Biochemist: A lone phenylalanine sits beside a pair of tyrosines in the helical site on our target, the flagellar protein FliJ from Enterobacterales.

The target sequence is: MSNPNPMVMLRDRAEETLSATTQALGTVQQSLQQAMAQHQQLQSYQCEYQQSLRQGMTGEGMSVAHLINHQAFIVSLGQVVKQHESQIDRCEQAVDRAKRRWVDDKQRLNAFDTLLERRQGVQALQEIRREQKLMDECAQRVSQRRVRP

The starting design, a 67-residue minibinder, is: GGDDDDDDDDDDAEAIARIFAAFPRLQDEIRALLNSDDDDDPDRTSAIVNLAIALLRMRIAFLRRYR

Here is the predicted structure of the unmutated complex.
Amino acid sequence: MSNPNPMVMLRDRAEETLSATTQALGTVQQSLQQAMAQHQQLQSYQCEYQQSLRQGMTGEGMSVAHLINHQAFIVSLGQVVKQHESQIDRCEQAVDRAKRRWVDDKQRLNAFDTLLERRQGVQALQEIRREQKLMDECAQRVSQRRVRP
Amino acid sequence: GGDDDDDDDDDDAEAIARIFAAFPRLQDEIRALLNSDDDDDPDRTSAIVNLAIALLRMRIAFLRRYR
Repeated sequence: MSNPNPMVMLRDRAEETLSATTQALGTVQQSLQQAMAQHQQLQSYQCEYQQSLRQGMTGEGMSVAHLINHQAFIVSLGQVVKQHESQIDRCEQAVDRAKRRWVDDKQRLNAFDTLLERRQGVQALQEIRREQKLMDECAQRVSQRRVRP
Repeated sequence: GGDDDDDDDDDDAEAIARIFAAFPRLQDEIRALLNSDDDDDPDRTSAIVNLAIALLRMRIAFLRRYR
């Protein structure tokens, strides 16, 4: 039994690292998708609220206290929207970093696979030459040895 | 007559008063969350956004009912 090939062990470690990087990429992509869906919902309700508020102001009128309350909420809502936009930017940057790590890990695995394919090719040629030499030596020994009586 | 209209308006006005009484407290909660030292926490930001969406839905429903 031959010992484990150290290059195969390194290649298998690179594959494990790629698997972990693939999972990490999926996680940050899911977080971005969730944040973007939240943002669309927030903006849709924000738009609907402002439209409903304009309609309420043009109808039978609105008390000054209610109008002040609505306007204060609009200011706070603007701050929430800006904070959420900053979160989405950070999520996009995290996705970009995760993609770059994934590419680096994939390239490393491919490099090990290429080196293993070249090494296996060299070893196959060496085994063919070794086997040919053994066959030549065996044939020479048989021709040189005397037959037993 | 007018008593019946006043009774229906009083029930709606009481529901409106309860909704508007809740708005300042909930708005204060948003302001407190926005002023937290953990502004970069994505879970906290997601919670603030969900609270804002809930408040938006309540305010839209109120405006549509009393248009």

How do they meet?

Structural biologist: The binder's second helix runs along those target aromatics, Phe73, Tyr45 and Tyr49, with its first helix alongside. Every structure and every gain, loss or tie here is computed rather than measured. Each mutant is made from the best design so far, the reference, and its replacements are kept only if it does better.

Biochemist: How do V49A and I60L affect recognition of the target?

Structural biologist: Predicted recognition suffers. On the binder's second helix, Ala49 still reaches target Gln38 but loses valine's contacts with Leu42 and His84. Binder Leu60 keeps isoleucine's partners, so the shortened side chain is the likelier cause.

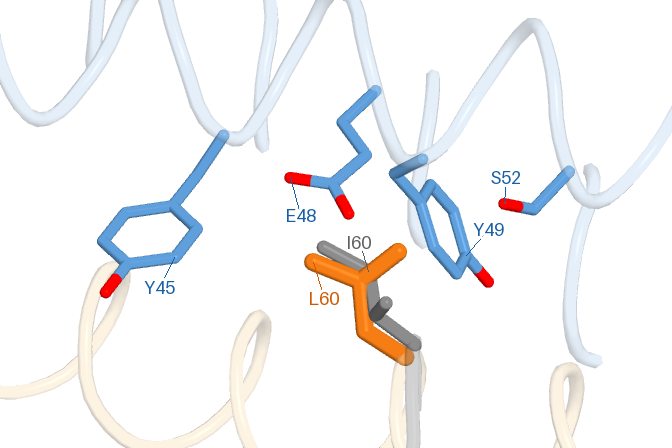
I60L beside target Tyr45, Glu48 and Tyr49, with the old side chain gray, the new one orange and target residues blue. In every panel, a dashed line is a polar contact in that particular model; some don't hold up in repeat predictions, and the text doesn't count them.

Biochemist: Rate L34M with A52V as a change to binding.

Structural biologist: Neutral, most likely, by prediction. In the binder's first helix, Met34 keeps target Gln79 and trades Val80 for Gln83, while the binder's larger Val52 settles against Val80. Packing seems to be redistributed without net benefit, and the reference stays.

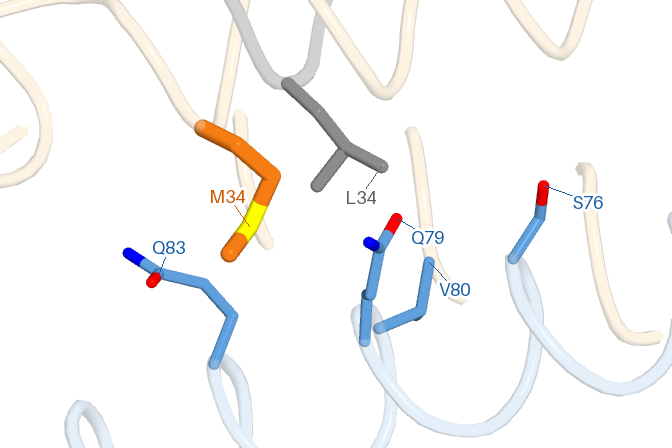
L34M near target Gln79, Val80 and Gln83.

Biochemist: Is the L56F, L63K mutant a gain, a loss or neutral?

Structural biologist: A large predicted loss, with no reliable placement of the binder. In the reference, binder Leu56 nestles among target Tyr45, Gln46, Tyr49, Phe73 and Leu77, and binder Leu63 meets Tyr49, Ser52, Leu53 and His70. A ring may crowd the first patch and a charge may suit the second poorly.

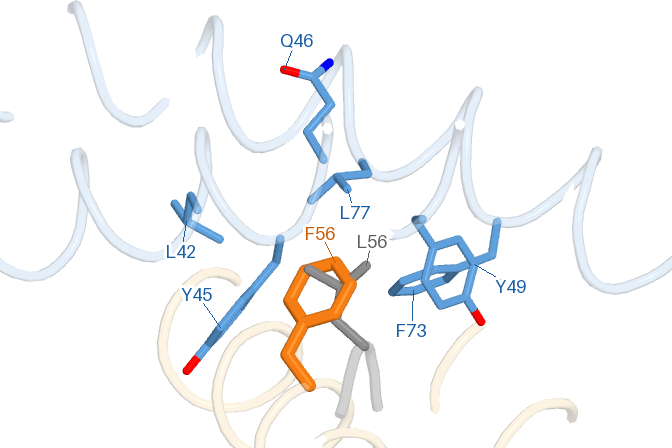
L56F among target Tyr45, Tyr49, Phe73 and Leu77.

Biochemist: Following F20L and T45V, how does the binder compare with the reference?

Structural biologist: It is predicted to bind better, and becomes the reference. Early in the second helix, binder Val45 gives up threonine's hydrogen bond to target Gln83 but still rests on His84 and Gln87, where a methyl may fit better than a hydroxyl. Binder Leu20 keeps target Asn69 and loses His66, while binder Phe23 gains Ala72, Phe73 and Ser76. Either replacement could be responsible.

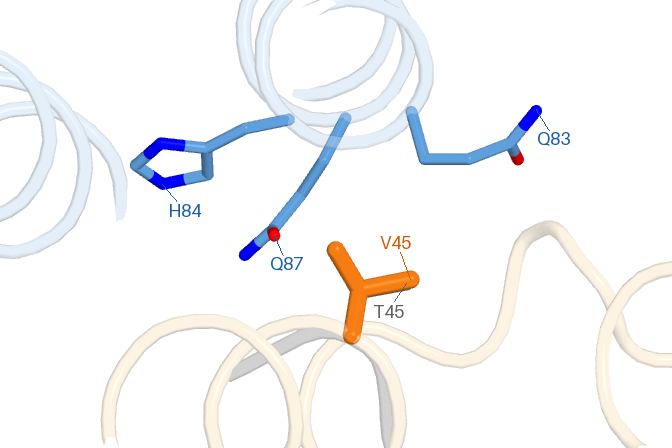
T45V beside target Gln83, His84 and Gln87.

Biochemist: Explain what S46H and L63N do to binding.

Structural biologist: They impair it in the model. Binder His46 preserves serine's hydrogen bonding to target Gln38 and adds packing there. Binder Asn63 hydrogen-bonds to target Ser52 but abandons Tyr49, Leu53 and His70, probably a poor exchange for leucine's nonpolar coverage.

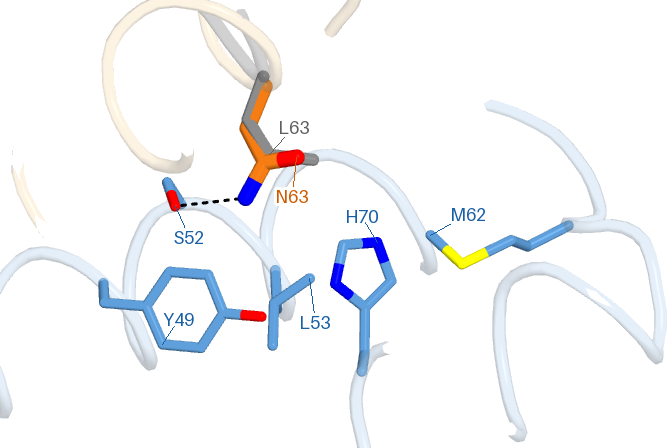
L63N with target Tyr49, Ser52, Leu53 and His70.

Biochemist: What do L26A and N50L do to affinity?

Structural biologist: They reduce predicted affinity. Trimming binder Leu26 takes it off target Phe73, and binder Leu50 cannot make asparagine's hydrogen bond to target Gln38. Each helix loses something, so both may contribute.

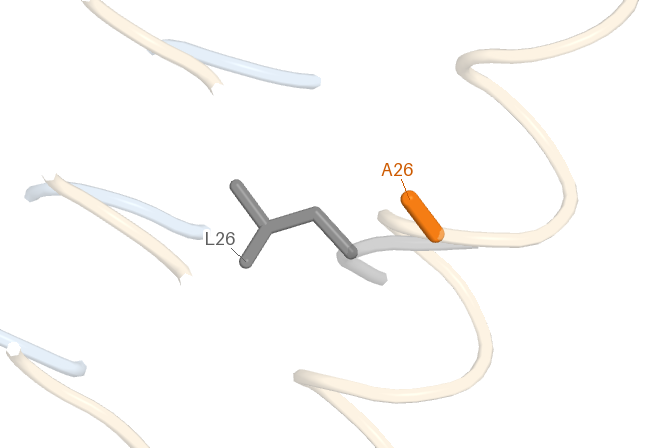
L26A, with the old binder laid onto the new pose and no target residue close enough to draw.

Biochemist: Help me understand the effect of F23Y and L56D on recognition.

Structural biologist: Computed recognition suffers badly, and no trustworthy bound arrangement emerges. Tyrosine adds a hydroxyl to a binder ring that lies against target Ala72, Phe73 and Ser76 in the reference. I suspect binder Asp56 more, since burying a carboxylate in leucine's aromatic surroundings should be costly.

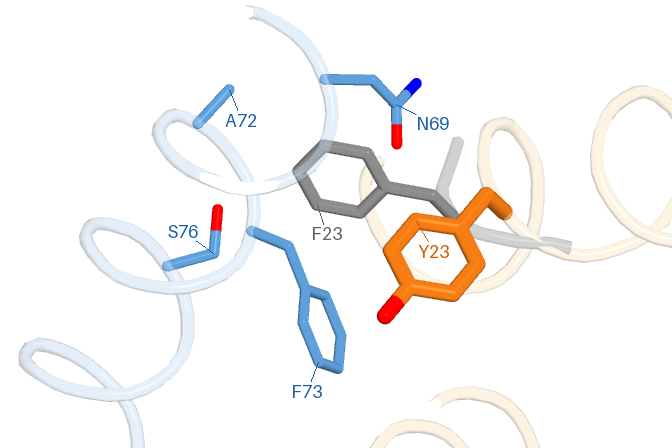
F23Y, laid onto the earlier design's pose, near target Ala72, Phe73 and Ser76.

Biochemist: How would you rate I30H with I53T?

Structural biologist: Harmful, most likely, to modelled binding. Binder His30 holds target Val80 but loses Ser76 and Gln79, and binder Thr53 keeps Gln41 and Tyr45 but loses Leu42. Binder Phe23 also loses its packing. The more polar side chains seem to cover this surface less well than the isoleucines.

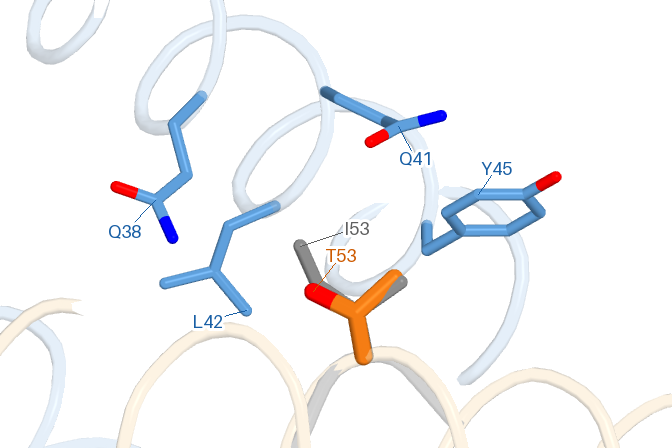
I53T beside target Gln41, Leu42 and Tyr45.

Biochemist: Label I53R with R67H as gain, loss or neutral.

Structural biologist: A predicted loss. Binder Arg53 gains a hydrogen bond to target Gln41, but both it and binder Val49 come off Leu42. At the binder's tail, His67 keeps target Gln55 and adds Gly56. As with threonine at 53, uncovering the target's leucine may be the cost.

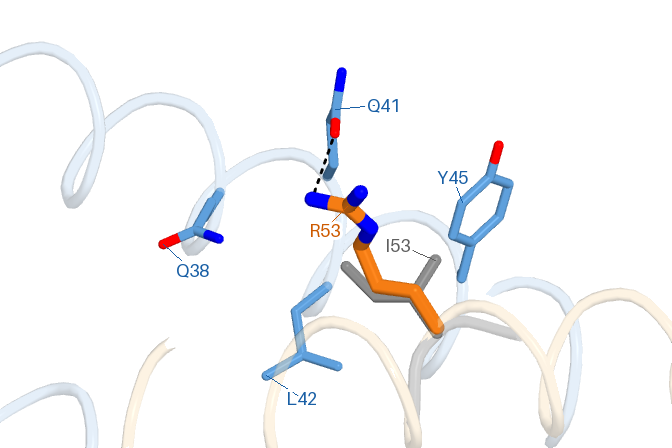
I53R near target Gln38, Gln41, Leu42 and Tyr45.

Biochemist: With V49P and R57H, how does the mutant compare with the reference?

Structural biologist: It is expected to bind far worse. Binder Pro49 retains target His84 but loses Gln38 and Leu42, and proline, lacking a backbone amide hydrogen, may distort the helix. Binder His57 stays on target Tyr45 and adds a hydrogen bond, which does not rescue the pair.

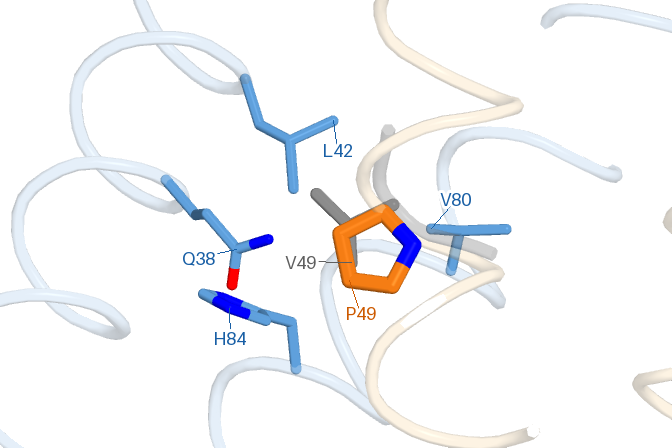
V49P with target Gln38, Leu42 and His84.

Biochemist: Explain the effect of L56Y and I60V.

Structural biologist: They greatly impair predicted binding, and the binder shifts position. Its Tyr56 keeps only target Tyr45 from leucine's pocket, while its shorter Val60 has no lasting contact. Like phenylalanine, tyrosine may be too bulky at 56, though neither is tested alone.

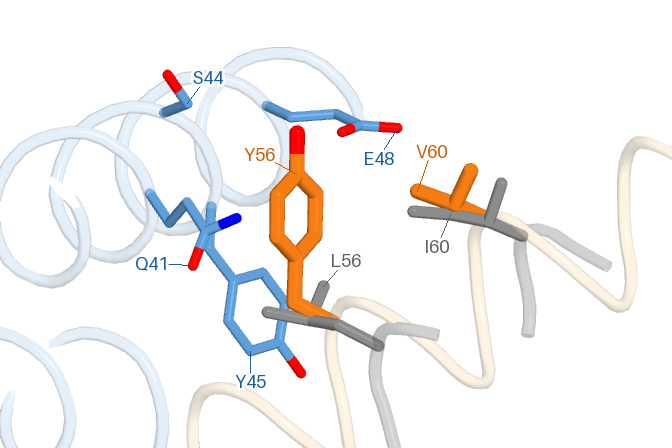
L56Y and I60V, with the old binder laid onto the new pose, near target Gln41, Ser44, Tyr45 and Glu48.

Biochemist: What happens to affinity with V45T and I60M?

Structural biologist: Computed affinity falls. Binder Thr45 still meets target His84 and Gln87, and binder Met60 still meets Tyr45, Glu48 and Tyr49, so these contacts don't explain it. Elsewhere, binder Leu20 leaves target Asn69, and binder Ala52 leaves Val80.

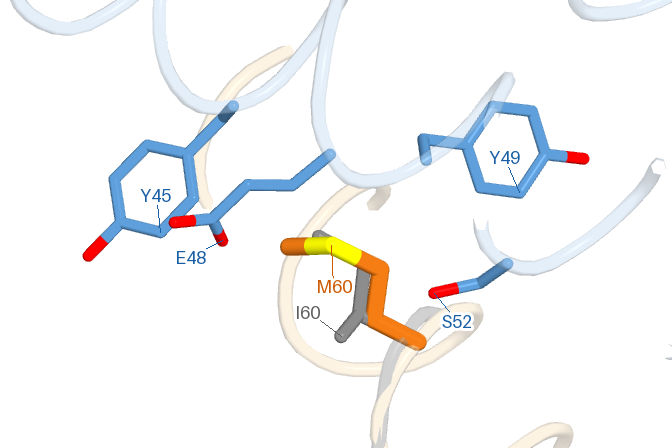
I60M beside target Tyr45, Glu48 and Tyr49.

Biochemist: How well is the target recognised after Q27N and D39A?

Structural biologist: Recognition improves in the prediction, making this the reference. Where binder Gln27 only grazes target Ser76, the shorter Asn27 hydrogen-bonds to it and lies against Phe73. In the binder's loop, the backbone at 39 switches its hydrogen bond from target Arg90 to Gln83, which binder Asp40 also engages. A better-placed amide, a resettled loop or both could account for it.

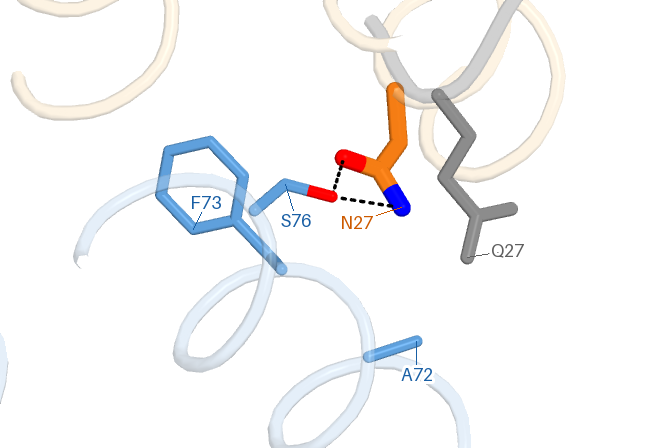
Q27N, with the old binder laid onto the new pose, near target Ala72, Phe73 and Ser76.

Biochemist: Rate R31F together with N50Q.

Structural biologist: Most likely harmful to predicted binding. Binder position 31 merely brushes the target with either side chain. Binder Gln50 loses the hydrogen bond to target Gln38, as leucine does, suggesting that the amide needs asparagine's particular reach.

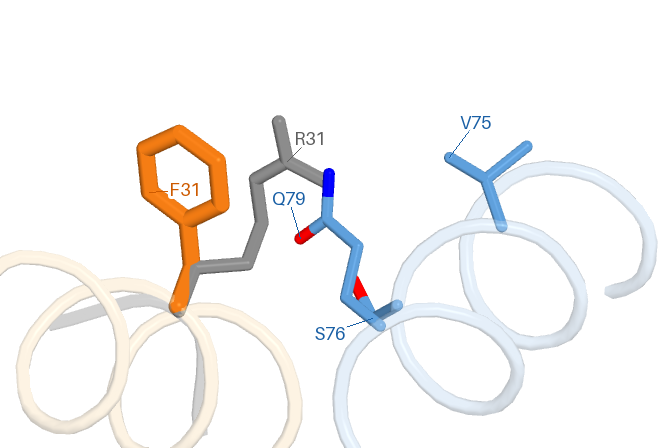
R31F near target Val75, Ser76 and Gln79.

Biochemist: Gain, loss or neutral for F23M with L55S?

Structural biologist: A computed gain, and both replacements carry forward. Binder Phe23 by now only skims target Asn69, whereas flexible Met23 fits against it. Binder Ser55 still touches target Phe73, as leucine does. Methionine's fit may help, but the contacts offer no reason for serine to do so.

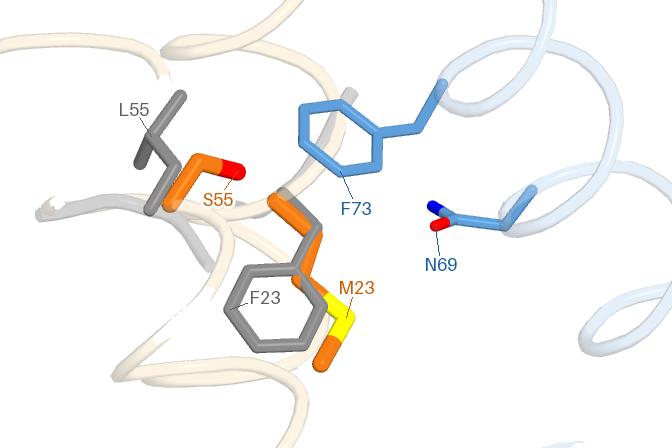
L55S and F23M with target Asn69 and Phe73.

Biochemist: Following V45Q and V49E, where does the binder stand against the reference?

Structural biologist: It binds worse in the model. Binder Gln45 loosens valine's contacts with target Gln83, His84 and Gln87. Binder Glu49 hydrogen-bonds to His84 but loses Leu42, and the binder's loop loses bonds to target Gln83 and Arg90. Long polar side chains seem poor substitutes for these compact valines.

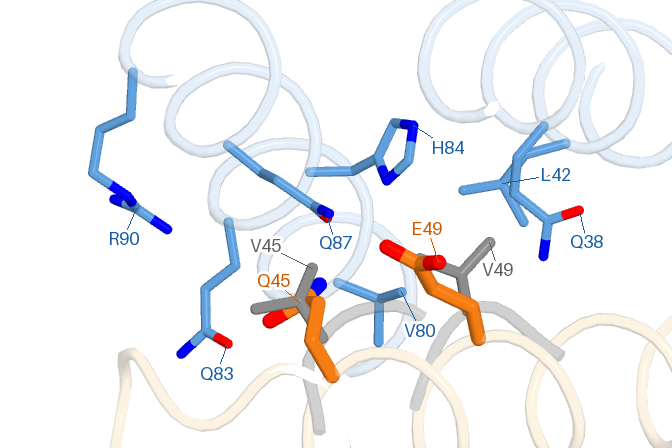
V49E and V45Q among target Leu42, Gln83, His84 and Gln87.

Biochemist: Explain what V45W and R59F do.

Structural biologist: They severely impair modelled binding. Binder Phe59 keeps target Tyr49 and Phe73 but cannot supply arginine's hydrogen bonds to Asn69 and His70. Binder Trp45 keeps valine's partners, yet its bulk may disturb the nearby loop, which loses hydrogen bonds even as its Asp40 gains a salt bridge to target Arg90.

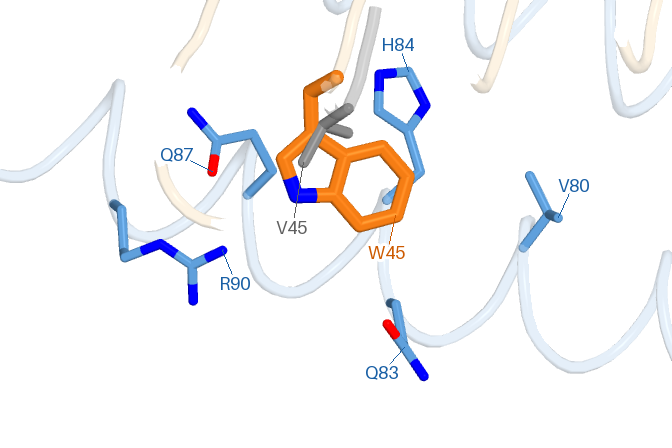
V45W beside target Gln83, His84, Gln87 and Arg90.

Biochemist: What do R25V and N27D do to affinity?

Structural biologist: They reduce it, by prediction. Binder position 25 makes no stable contact either way. Binder Asp27 loses the hydrogen bond to target Ser76 and scarcely reaches Phe73. Aspartate matches asparagine in size, so the neutral amide may be what matters, although an indirect effect of R25V is possible.

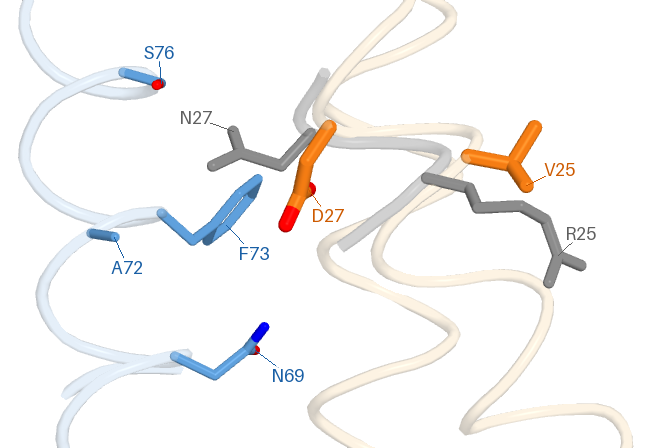
N27D and R25V, shown with target Asn69, Phe73 and Ser76.

Biochemist: How does recognition respond to V49T and R57K?

Structural biologist: Predicted recognition looks essentially the same, so the reference stays. Binder Thr49, branched like valine, retains target Gln38, Leu42 and His84 and adds a hydrogen bond to His84. Binder Lys57 lies on target Tyr45 as arginine does. Lost hydrogen bonds from binder Asp40 may offset the new one.

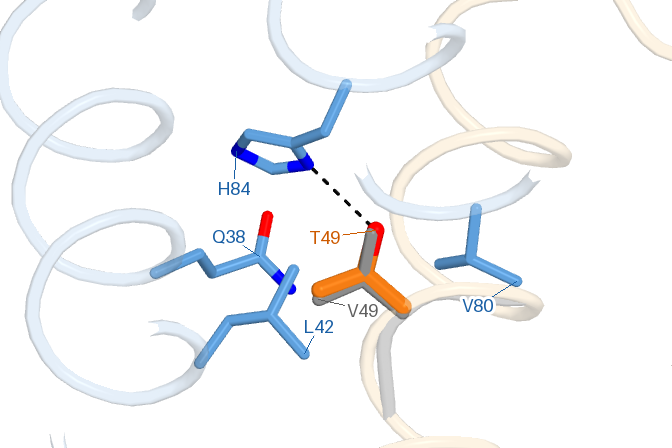
V49T with target Gln38, Leu42 and His84.

Biochemist: Which design is best overall?

Structural biologist: The one carrying F20L, F23M, Q27N, D39A, T45V and L55S. It is predicted to do far better than the start, with a confidently modelled interface.

Its sequence is: GGDDDDDDDDDDAEAIARILAAMPRLNDEIRALLNSDDADDPDRVSAIVNLAIASLRMRIAFLRRYR

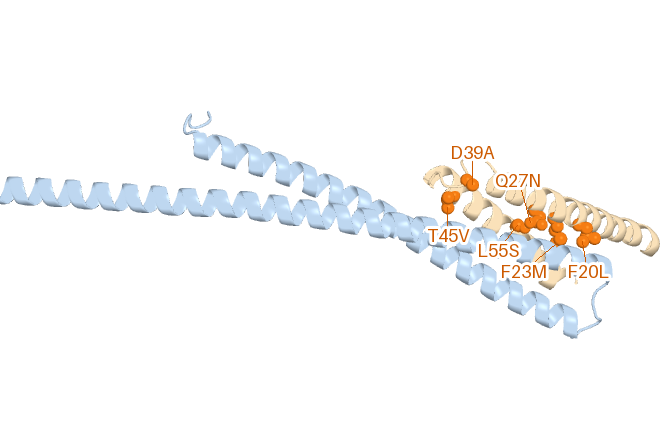
The whole final complex, with the target pale blue, the binder pale orange and side chains that differ from the start as orange spheres.

Biochemist: What does this target want from a binder?

Structural biologist: Because the replacements come in pairs, single-position preferences are inferences. The predictions favor an aliphatic stripe on the binder's second helix: Leu56 among target Tyr45, Tyr49 and Phe73, Ile60 and Leu63 continuing along Tyr49, and Ile53 covering Leu42. Compact branched residues suit that helix's start, with valine at 45 and valine or threonine at 49.

Around the stripe, they favor well-placed polar groups: binder Asn50 to target Gln38, binder Arg59 to target Asn69 and His70, and binder Asn27 to target Ser76. The first helix and loop appear more open to adjustment, accepting Leu20, Met23 and Ala39.

They argue against rings or a negative charge at binder position 56, proline at 49, long or bulky residues at 45, and polar replacements at 53 or 63. On this target, a new hydrogen bond does not appear to repay the loss of nonpolar packing.